The target is the bacterial crossover junction endodeoxyribonuclease RuvC.

Target sequence: MIILGFDPGLTNTGYAVLKKELNQISLIESGLVKPKKGKALSARLFTIFSETSKLIEIFSPNLIVVENVFYGKNVQSAIKLGQAKASIMLSAEKYNIDLVDYSPREIKQSIVGNGSASKEQVAFMVKKIFKLKDEALKSTDVSDAIAVAWCGANRKIK

Starting minibinder: DEDEDEEIFAEFMEDDDDNTVPRGMVIANELAKGLSPKLAQLLRLRGLAILLGDSFEEYVEFFRRNSDDGLFDDVTEEDLEEIRRAFRRRRRQ

The two are predicted to dock like this:
């Protein structure tokens, strides 16, 4: 079973590919989709859609997992995150891949054991669970995407 | 004696591949659904510390310093015994 997790964002969209076989979970790949700065919003959204489509073609996931948009103090930021998420959803639909979303609390509960966990605690758990020896996790967007995929891999679906 | 935890949490030690989640961690995630947030976190930290040969106390301190909820201000032997009991019961099923 191949799980593809996303942490949506217009500047950086984090992704992670997990493989689950029997009771074993492995990190296959992780990284960032980085739309070019200075491009129109529509062009940046198309980049997210296109790069998501490439990842689907390469890895043939059984499940796509996305962090749900949470309303914070900034409505404009929430709208932009929702647009980035929609680009991923359209790609999943194009390839007929099952998609689920989880709240930030659900993801934190799954990887840390506390729905109010800090980003530092999430990154710590990701590093230890997957035995990542490289301090060069590119950003917290990557560790967040791994946590999103982890949440999907540990749900009782499929 | 002091090695009792390594036996209790033996499934954490069954992993020999990089980037592969230990089986003990998969088991801990199932058990955590029935535990308080404090115990769910402690179970995971204890197993990972054993797996990696790291200091459990340093893991707990990292979590205390990077959290504002106070859950780790007082970690007791009762807390540790509860996570041991949870993991033992799973192994007997």
């Amino acid at each position: 079973m191949i799980i593809l997790g996303f942490d949506p964002g217009l500047t950086n969209t984090g992704y992670a590919v997990l493989k689950k076989e029997l009771n074993q979970i492995s990190l296959i790949e992780s990284g960032l989709v980085k739309p070019k700065k200075g491009k129109a919003l529509s062009a940046r959204l198309f980049t997210i859609f296109s790069e998501t489509s490439k990842l689907i073609e390469i890895f043939s996931p059984n499940l796509i997992v996305v962090e749900n948009v949470f309303y914070g103090k900034n409505v404009q930021s929430a709208i932009k995150l929702g647009q980035a998420k929609a680009s991923i959803m359209l790609s999943a639909e194009k390839y007929n891949i099952d998609l689920v979303d989880y709240s930030p609390r659900e993801i934190k509960q799954s990887i840390v054991g506390n729905g109010s966990a800090s980003k530092e605690q999430v990154a710590f758990m990701v590093k230890k669970i997957f035995k990542l020896k490289d301090e060069a996790l590119k950003s917290t967007d990557v560790s967040d995407a791994i946590a999103v995929a982890w949440c999907g891999a540990n749900r009782k679906i499929k | 004696d002091e090695d009792e935890d390594e036996e209790i949490f033996a499934e954490f030690m069954e992993d020999d591949d990089d980037n592969t989640v230990p089986r003990g961690m998969v088991i801990a995630n199932e058990l955590a659904k029935g535990l308080s947030p404090k115990l769910a976190q402690l179970l995971r930290l204890r197993g990972l510390a054993i797996l990696l040969g790291d200091s459990f106390e340093e893991y707990v301190e990292f979590f205390r310093r990077n959290s504002d909820d106070g859950l780790f201000d007082d970690v007791t032997e009762e807390d540790l015994e509860e996570i041991r009991r949870a993991f033992r019961r799973r192994r007997r099923q």

All structures and binding outcomes here are computed predictions, and none comes from an assay.

Round 1 tried Asn19→Glu/Glu30→Tyr/Gln41→Arg on the starting binder, and predicted binding was far weaker. Asn19 had formed backbone hydrogen bonds with target Leu27 and Phe130, Gln41 had rested against target Val112 and Gly113, and Glu30 had no lasting contact. The variant could not be placed reliably, so the cause remained unclear.

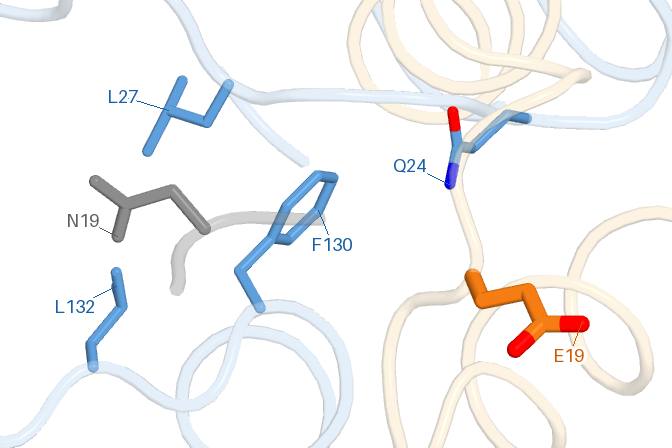
Asn19→Glu overlaid on the earlier pose near target Gln24, Leu27, Phe130 and Leu132, with the old side chain gray, the new one orange and target residues blue. Dashes in these pictures mark polar contacts in a single prediction; a bond that most other predictions lack is treated as absent in the text.

Round 2 made Gln41→Leu/Leu48→Ile/Leu71→Val, and predicted affinity fell sharply, again without a dependable pose. Binder Leu48, in helix 3, had lain against target Met125, Lys128 and Ile129, while Leu71 only grazed target Asn114. Isoleucine branches closer to the backbone than leucine and may have fitted that patch poorly, though the mutations could not be separated.

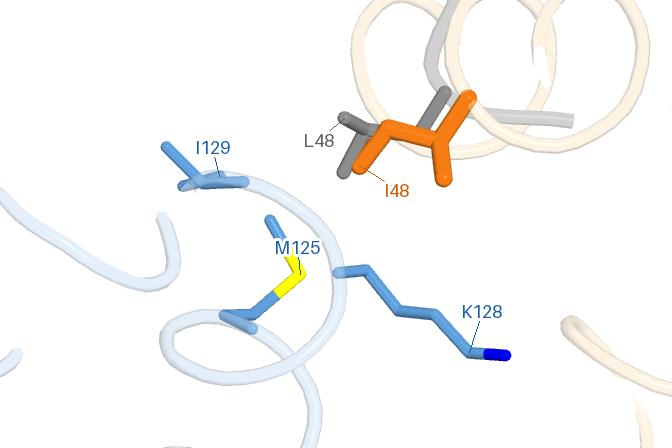
Leu48→Ile beside target Met125, Lys128 and Ile129.

Round 3 introduced Asn19→Asp/Gln41→Met/Asp68→Asn, and predicted binding improved. Met41 kept the contacts with target Val112 and Gly113 and added Asn114, plausibly because a flexible, nonpolar chain could lie along that loop. Asn68, where aspartate had made no stable contact, hydrogen-bonded to the backbone of target Ser116 and touched Ser118. These gains may have outweighed the backbone hydrogen bonds lost at binder position 19. This variant became the current lead.

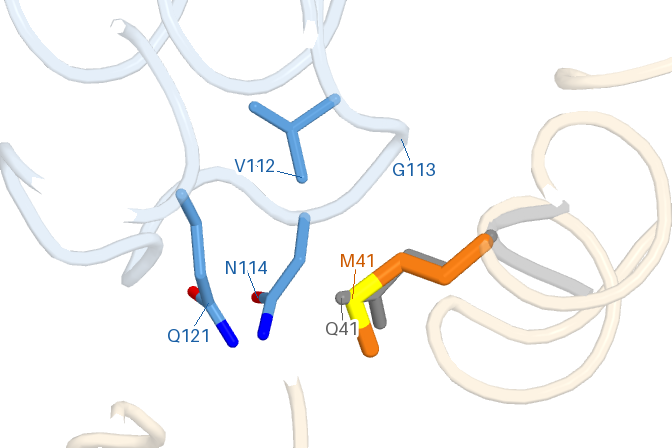
Gln41→Met with target Val112, Gly113, Asn114 and Gln121.

In round 4, Lys33→Trp/Arg44→His/Tyr59→Met weakened the modelled interaction. Binder Arg44 had hydrogen-bonded to the backbone of target Ser110 and leaned on Val112 and Met125. The shorter histidine kept only Met125, a possible source of the loss. Trp33 found new contacts with target Gln109 and Ser110, and Met59 retained tyrosine's partners, target Phe124 and Lys128, but the set was dropped.

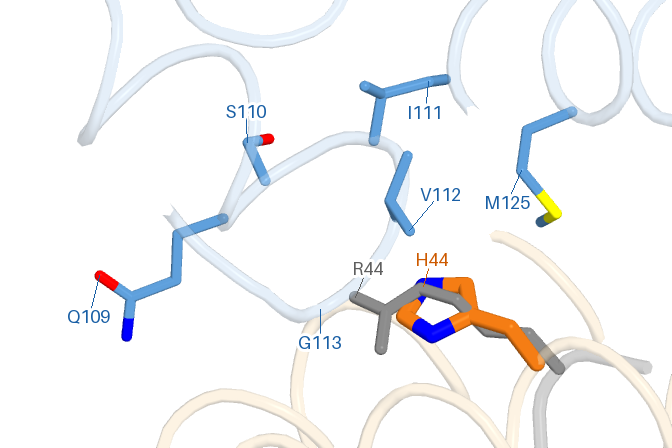
Arg44→His near target Gln109, Ser110, Ile111, Val112, Gly113 and Met125.

Round 5 brought Arg44→Tyr/Phe62→Trp/Phe63→Leu, which was much less likely to bind, by the model. In binder helix 4, Phe62 had touched target Glu120 and Phe124, and Phe63 had sat among target Val112, Gln121, Phe124 and Met125. Resizing both side chains while replacing Arg44 probably disturbed the middle of the interface, but there was no trustworthy pose to check.

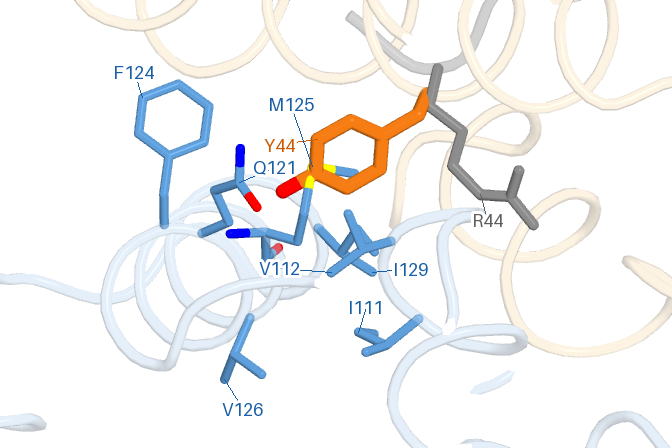
Arg44→Tyr overlaid on the earlier pose, with target Val112, Gln121, Phe124 and Met125 among the residues drawn.

With Arg23→Ala/Arg44→Lys/Leu52→Met in round 6, predicted affinity rose. Lys44 preserved arginine's hydrogen bond to the target Ser110 backbone and its contacts with Val112 and Met125, and added Gly113. Like arginine, lysine carries a donor on a long, flexible stem, which seemed to suit this spot. Ala23 settled against target Asn23, which arginine had only brushed, and position 52 traded target Lys128 for Lys131. All three were carried forward, with no way to divide the credit.

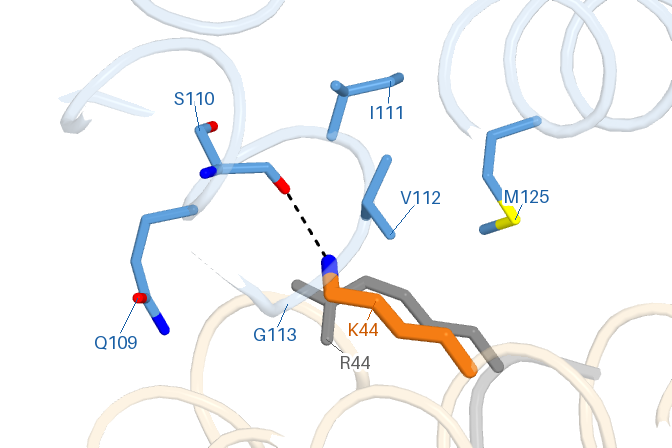
Arg44→Lys near target Gln109, Ser110, Ile111, Val112, Gly113 and Met125.

Round 7 tested Met25→Leu/Met52→Tyr/Val60→Leu, and predicted binding was essentially unchanged. Tyr52 stayed against target Lys131 and added a hydrogen bond to the Lys128 backbone, but binder Asp15 lost its salt bridge to Lys131. Position 25 remained only marginally in contact, and position 60 had no regular partner. Gains and losses may have cancelled, and the current lead stayed.

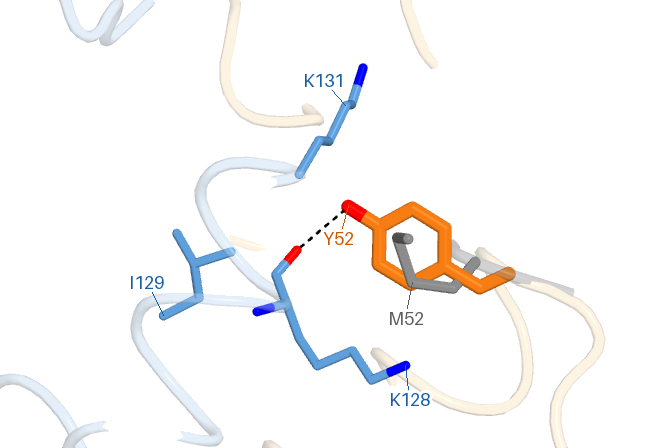
Met52→Tyr beside target Lys128, Ile129 and Lys131.

Round 8 made the single mutation Thr20→Ala, and predicted binding was stronger. Threonine had touched target Ser26, whereas alanine had no lasting contact, so the benefit was probably indirect. Binder Asp19 now hydrogen-bonded to Ser26, and Pro22 moved against target Ile25 and Ile129. In exchange, binder Val21 let go of Ile25, backbone hydrogen bond included, and the Asp15 salt bridge disappeared. Alanine is small and favors helices, which may have let this end of helix 2 reseat. The variant became the current lead.

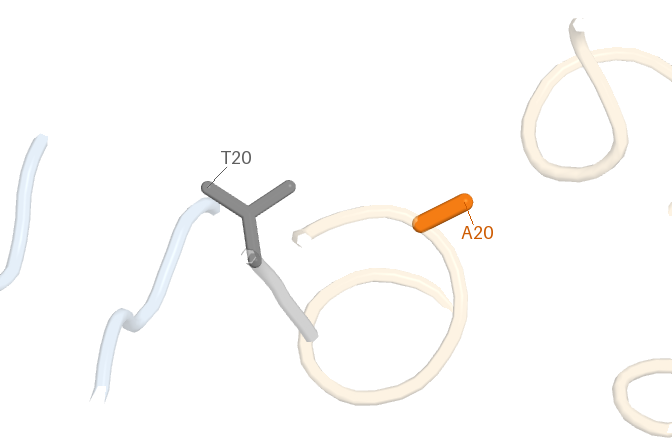
Thr20→Ala with the old binder overlaid on the new pose and no target residue near enough to draw.

Round 9 combined Lys33→Arg/Leu48→Val/Ser55→Asp, and predicted binding was reduced. Arg33 gained a hydrogen bond to the backbone of target Asn154, Val48 kept leucine's three partners, and position 55 stayed out of contact. Helix 2, however, slipped back. Binder Val21 returned to target Ile25, and the contacts Asp19 and Pro22 had just gained were lost.

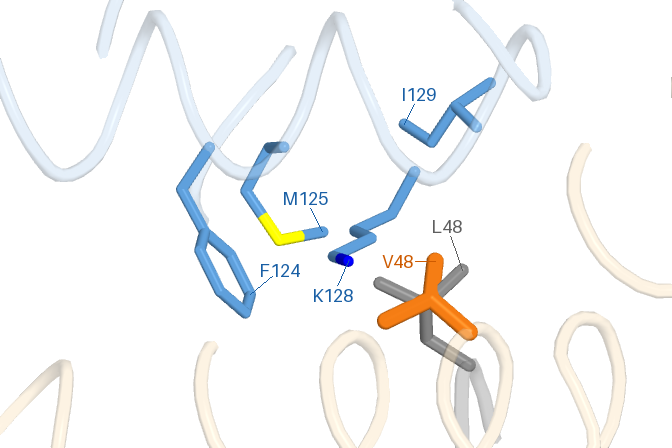
Leu48→Val with target Phe124, Met125, Lys128 and Ile129.

Round 10 used Asn29→Ser/Leu48→Val/Tyr59→Asn, and the modelled interaction got much weaker. Val48 no longer reached target Ile129, and Asn59 touched target Phe124 but not Lys128. A tyrosine ring can cover both an aromatic neighbor and a lysine's hydrocarbon stem, which small, polar asparagine is poorly built to do. Position 29 was peripheral before and after. The hydrogen bonds from binder Asp19 and Asn68 were also lost.

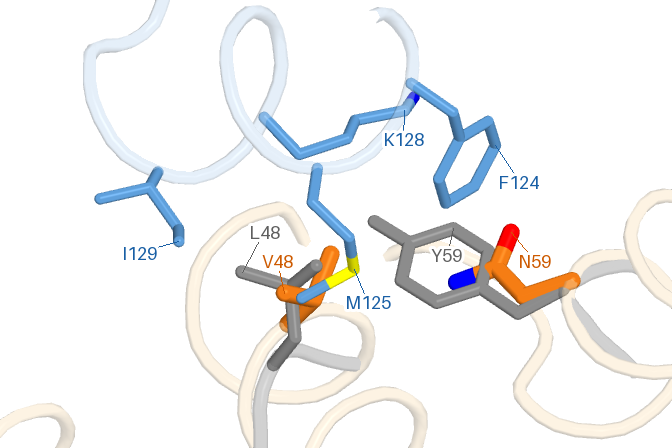
Leu48→Val/Tyr59→Asn facing target Phe124, Met125, Lys128 and Ile129.

Round 11 tried Leu71→Val alone, and predicted affinity fell. Both versions of this binder loop residue only skimmed target Asn114, so local contacts did not explain the result. Helix 2 shifted as it had in round 9, for no evident reason.

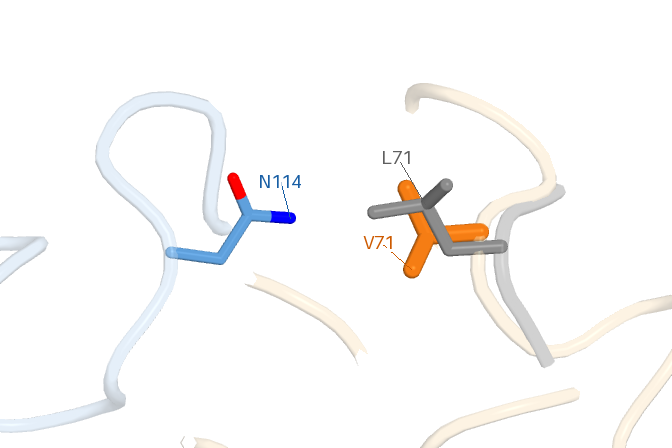
Leu71→Val next to target Asn114.

In round 12, Asn29→Gln/Lys44→Gly/Asn66→Gln left predicted binding far weaker and the pose uncertain. Glycine removed the side chain that had reached target Ser110, Val112 and Gly113, and it also tends to destabilize helices, making it a reasonable suspect. Binder Asn66 had touched target Glu120 and made a backbone-mediated hydrogen bond with Ser118, so lengthening it could also have mattered. Asn29 had had little contact to lose.

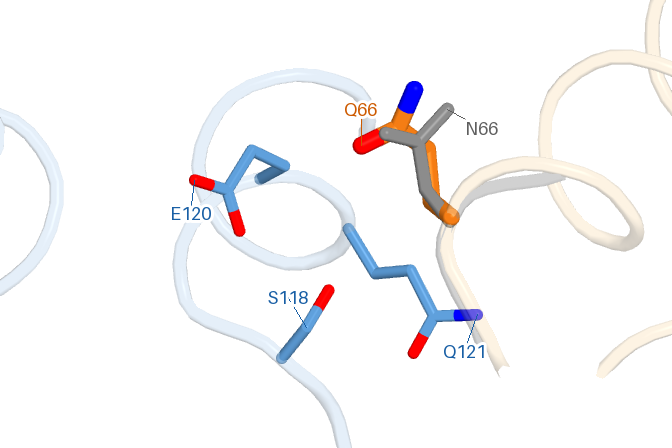
Asn66→Gln near target Ser118, Glu120 and Gln121.

Round 13 isolated Asn29→Ser, and predicted binding stayed about the same. Asparagine had lightly touched target Ser110, Trp150 and Asn154, and serine still brushed the first two. The mutation was not kept, but it was an unlikely cause of the drop in round 10.

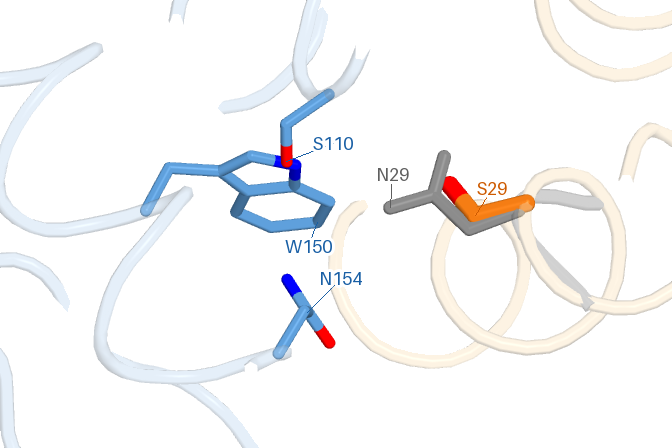
Asn29→Ser with target Ser110, Trp150 and Asn154.

Round 14 isolated Leu48→Val, and the design was less likely to bind, by the model. Valine still met target Met125, Lys128 and Ile129, but being shorter, it presumably filled the space less well. Binder Asp19 and Pro22 again lost the contacts gained in round 8. This mutation alone could account for round 9, while the larger fall in round 10 pointed to an added cost from Tyr59→Asn.

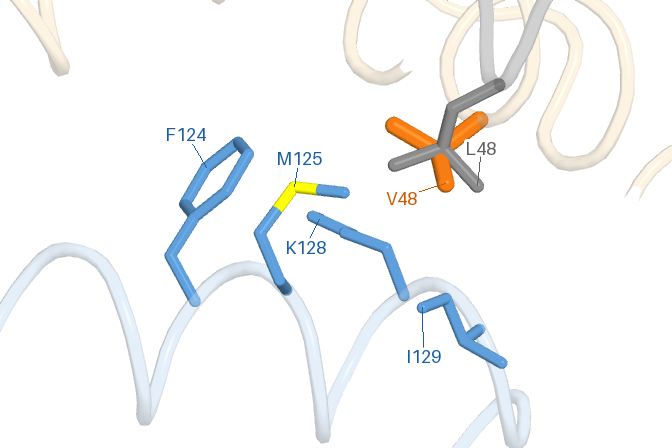
Leu48→Val on its own against target Phe124, Met125, Lys128 and Ile129.

Round 15 made Met25→Leu/Ala40→Glu/Phe63→Leu, and predicted binding was greatly reduced, with no reliable placement. Binder Met25 had by now settled on target Ile129 and Trp150. Ala40 had lain against target Gly113, where a larger, charged side chain might not fit. Phe63→Leu had also featured in round 5, suggesting that the ring mattered, although it was never tested alone.

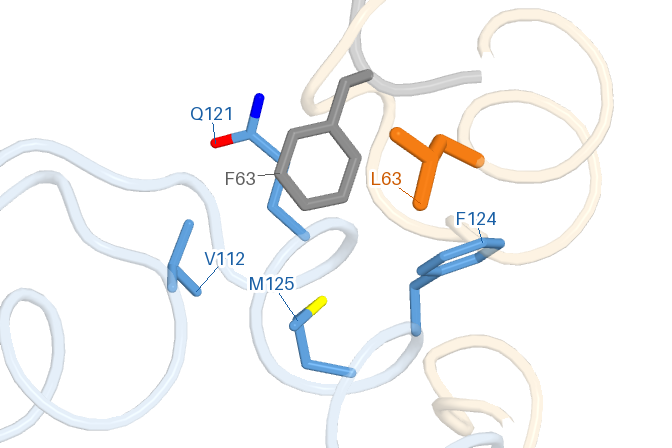
Phe63→Leu overlaid on the earlier pose among target Val112, Gln121, Phe124 and Met125.

Round 16 tested Leu35→Tyr, and predicted binding was weaker. Neither side chain at this binder loop position made lasting contact with the target, leaving no direct explanation. Once more, binder Val21 took target Ile25 from Pro22 and Asp19 lost target Ser26, so that arrangement appeared sensitive to mutations elsewhere.

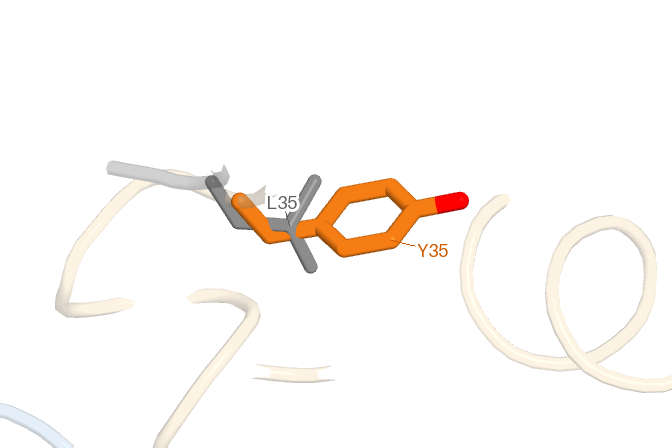
Leu35→Tyr, with no target residue close enough to draw.

Round 17 tried Met25→Leu/Tyr59→Asn/Arg91→Leu, and predicted affinity dropped steeply. Leu25 kept target Ile129 but lost Trp150, and Asn59 again kept target Phe124 but lost Lys128. Position 91 stayed off the interface, and the round 8 contacts were lost again. Tyr59→Asn was the likeliest culprit, given round 10, though it too was never isolated.

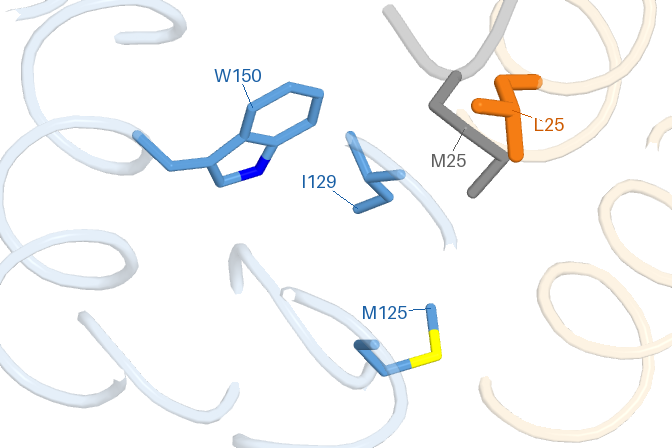
Met25→Leu beside target Met125, Ile129 and Trp150.

The best design overall was the one from round 8, carrying Asn19→Asp/Thr20→Ala/Arg23→Ala/Gln41→Met/Arg44→Lys/Leu52→Met/Asp68→Asn. Its predicted binding was far stronger than the starting binder's, and its interface was modelled with confidence.

Final sequence: DEDEDEEIFAEFMEDDDDDAVPAGMVIANELAKGLSPKLAMLLKLRGLAILMGDSFEEYVEFFRRNSNDGLFDDVTEEDLEEIRRAFRRRRRQ

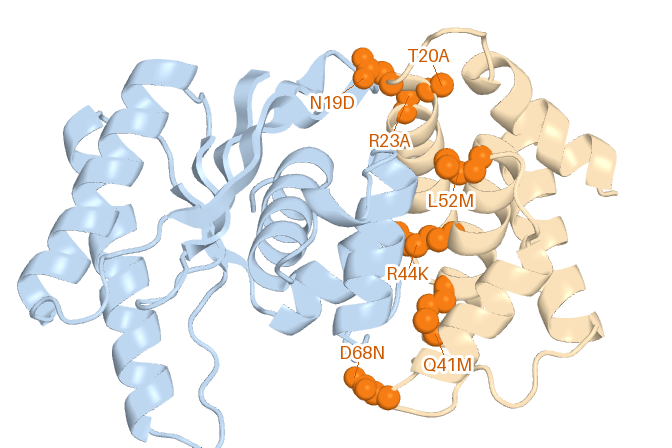
The final complex, with the target pale blue, the binder pale orange and side chains that differ from the start as orange spheres.

The predictions favor a binder that covers target Phe124, Met125, Lys128 and Ile129 with sizeable hydrophobic side chains. That means leucine at binder position 48 and, on less direct evidence, aromatics at 59, 62 and 63, with Asp54 forming a salt bridge to Lys128. Along the target's Ser110 to Ser118 stretch, they favor a small residue at binder position 40, methionine at 41, a long hydrogen-bond donor such as lysine at 44, and polar partners in Asn66, Asn68 and Asp69. In helix 2, they favor alanine at 20, with Asp19 reaching target Ser26 and Pro22 resting on target Ile25, Ile129 and Phe130. Positions 29 and 52 appeared more tolerant.

The predictions disfavor valine at binder position 48 or 71 and tyrosine at 35, each of which was costly alone. Combinations that put histidine, tyrosine or glycine at 44, asparagine at 59 or leucine at 63 also lowered predicted binding, so those mutations are best avoided too.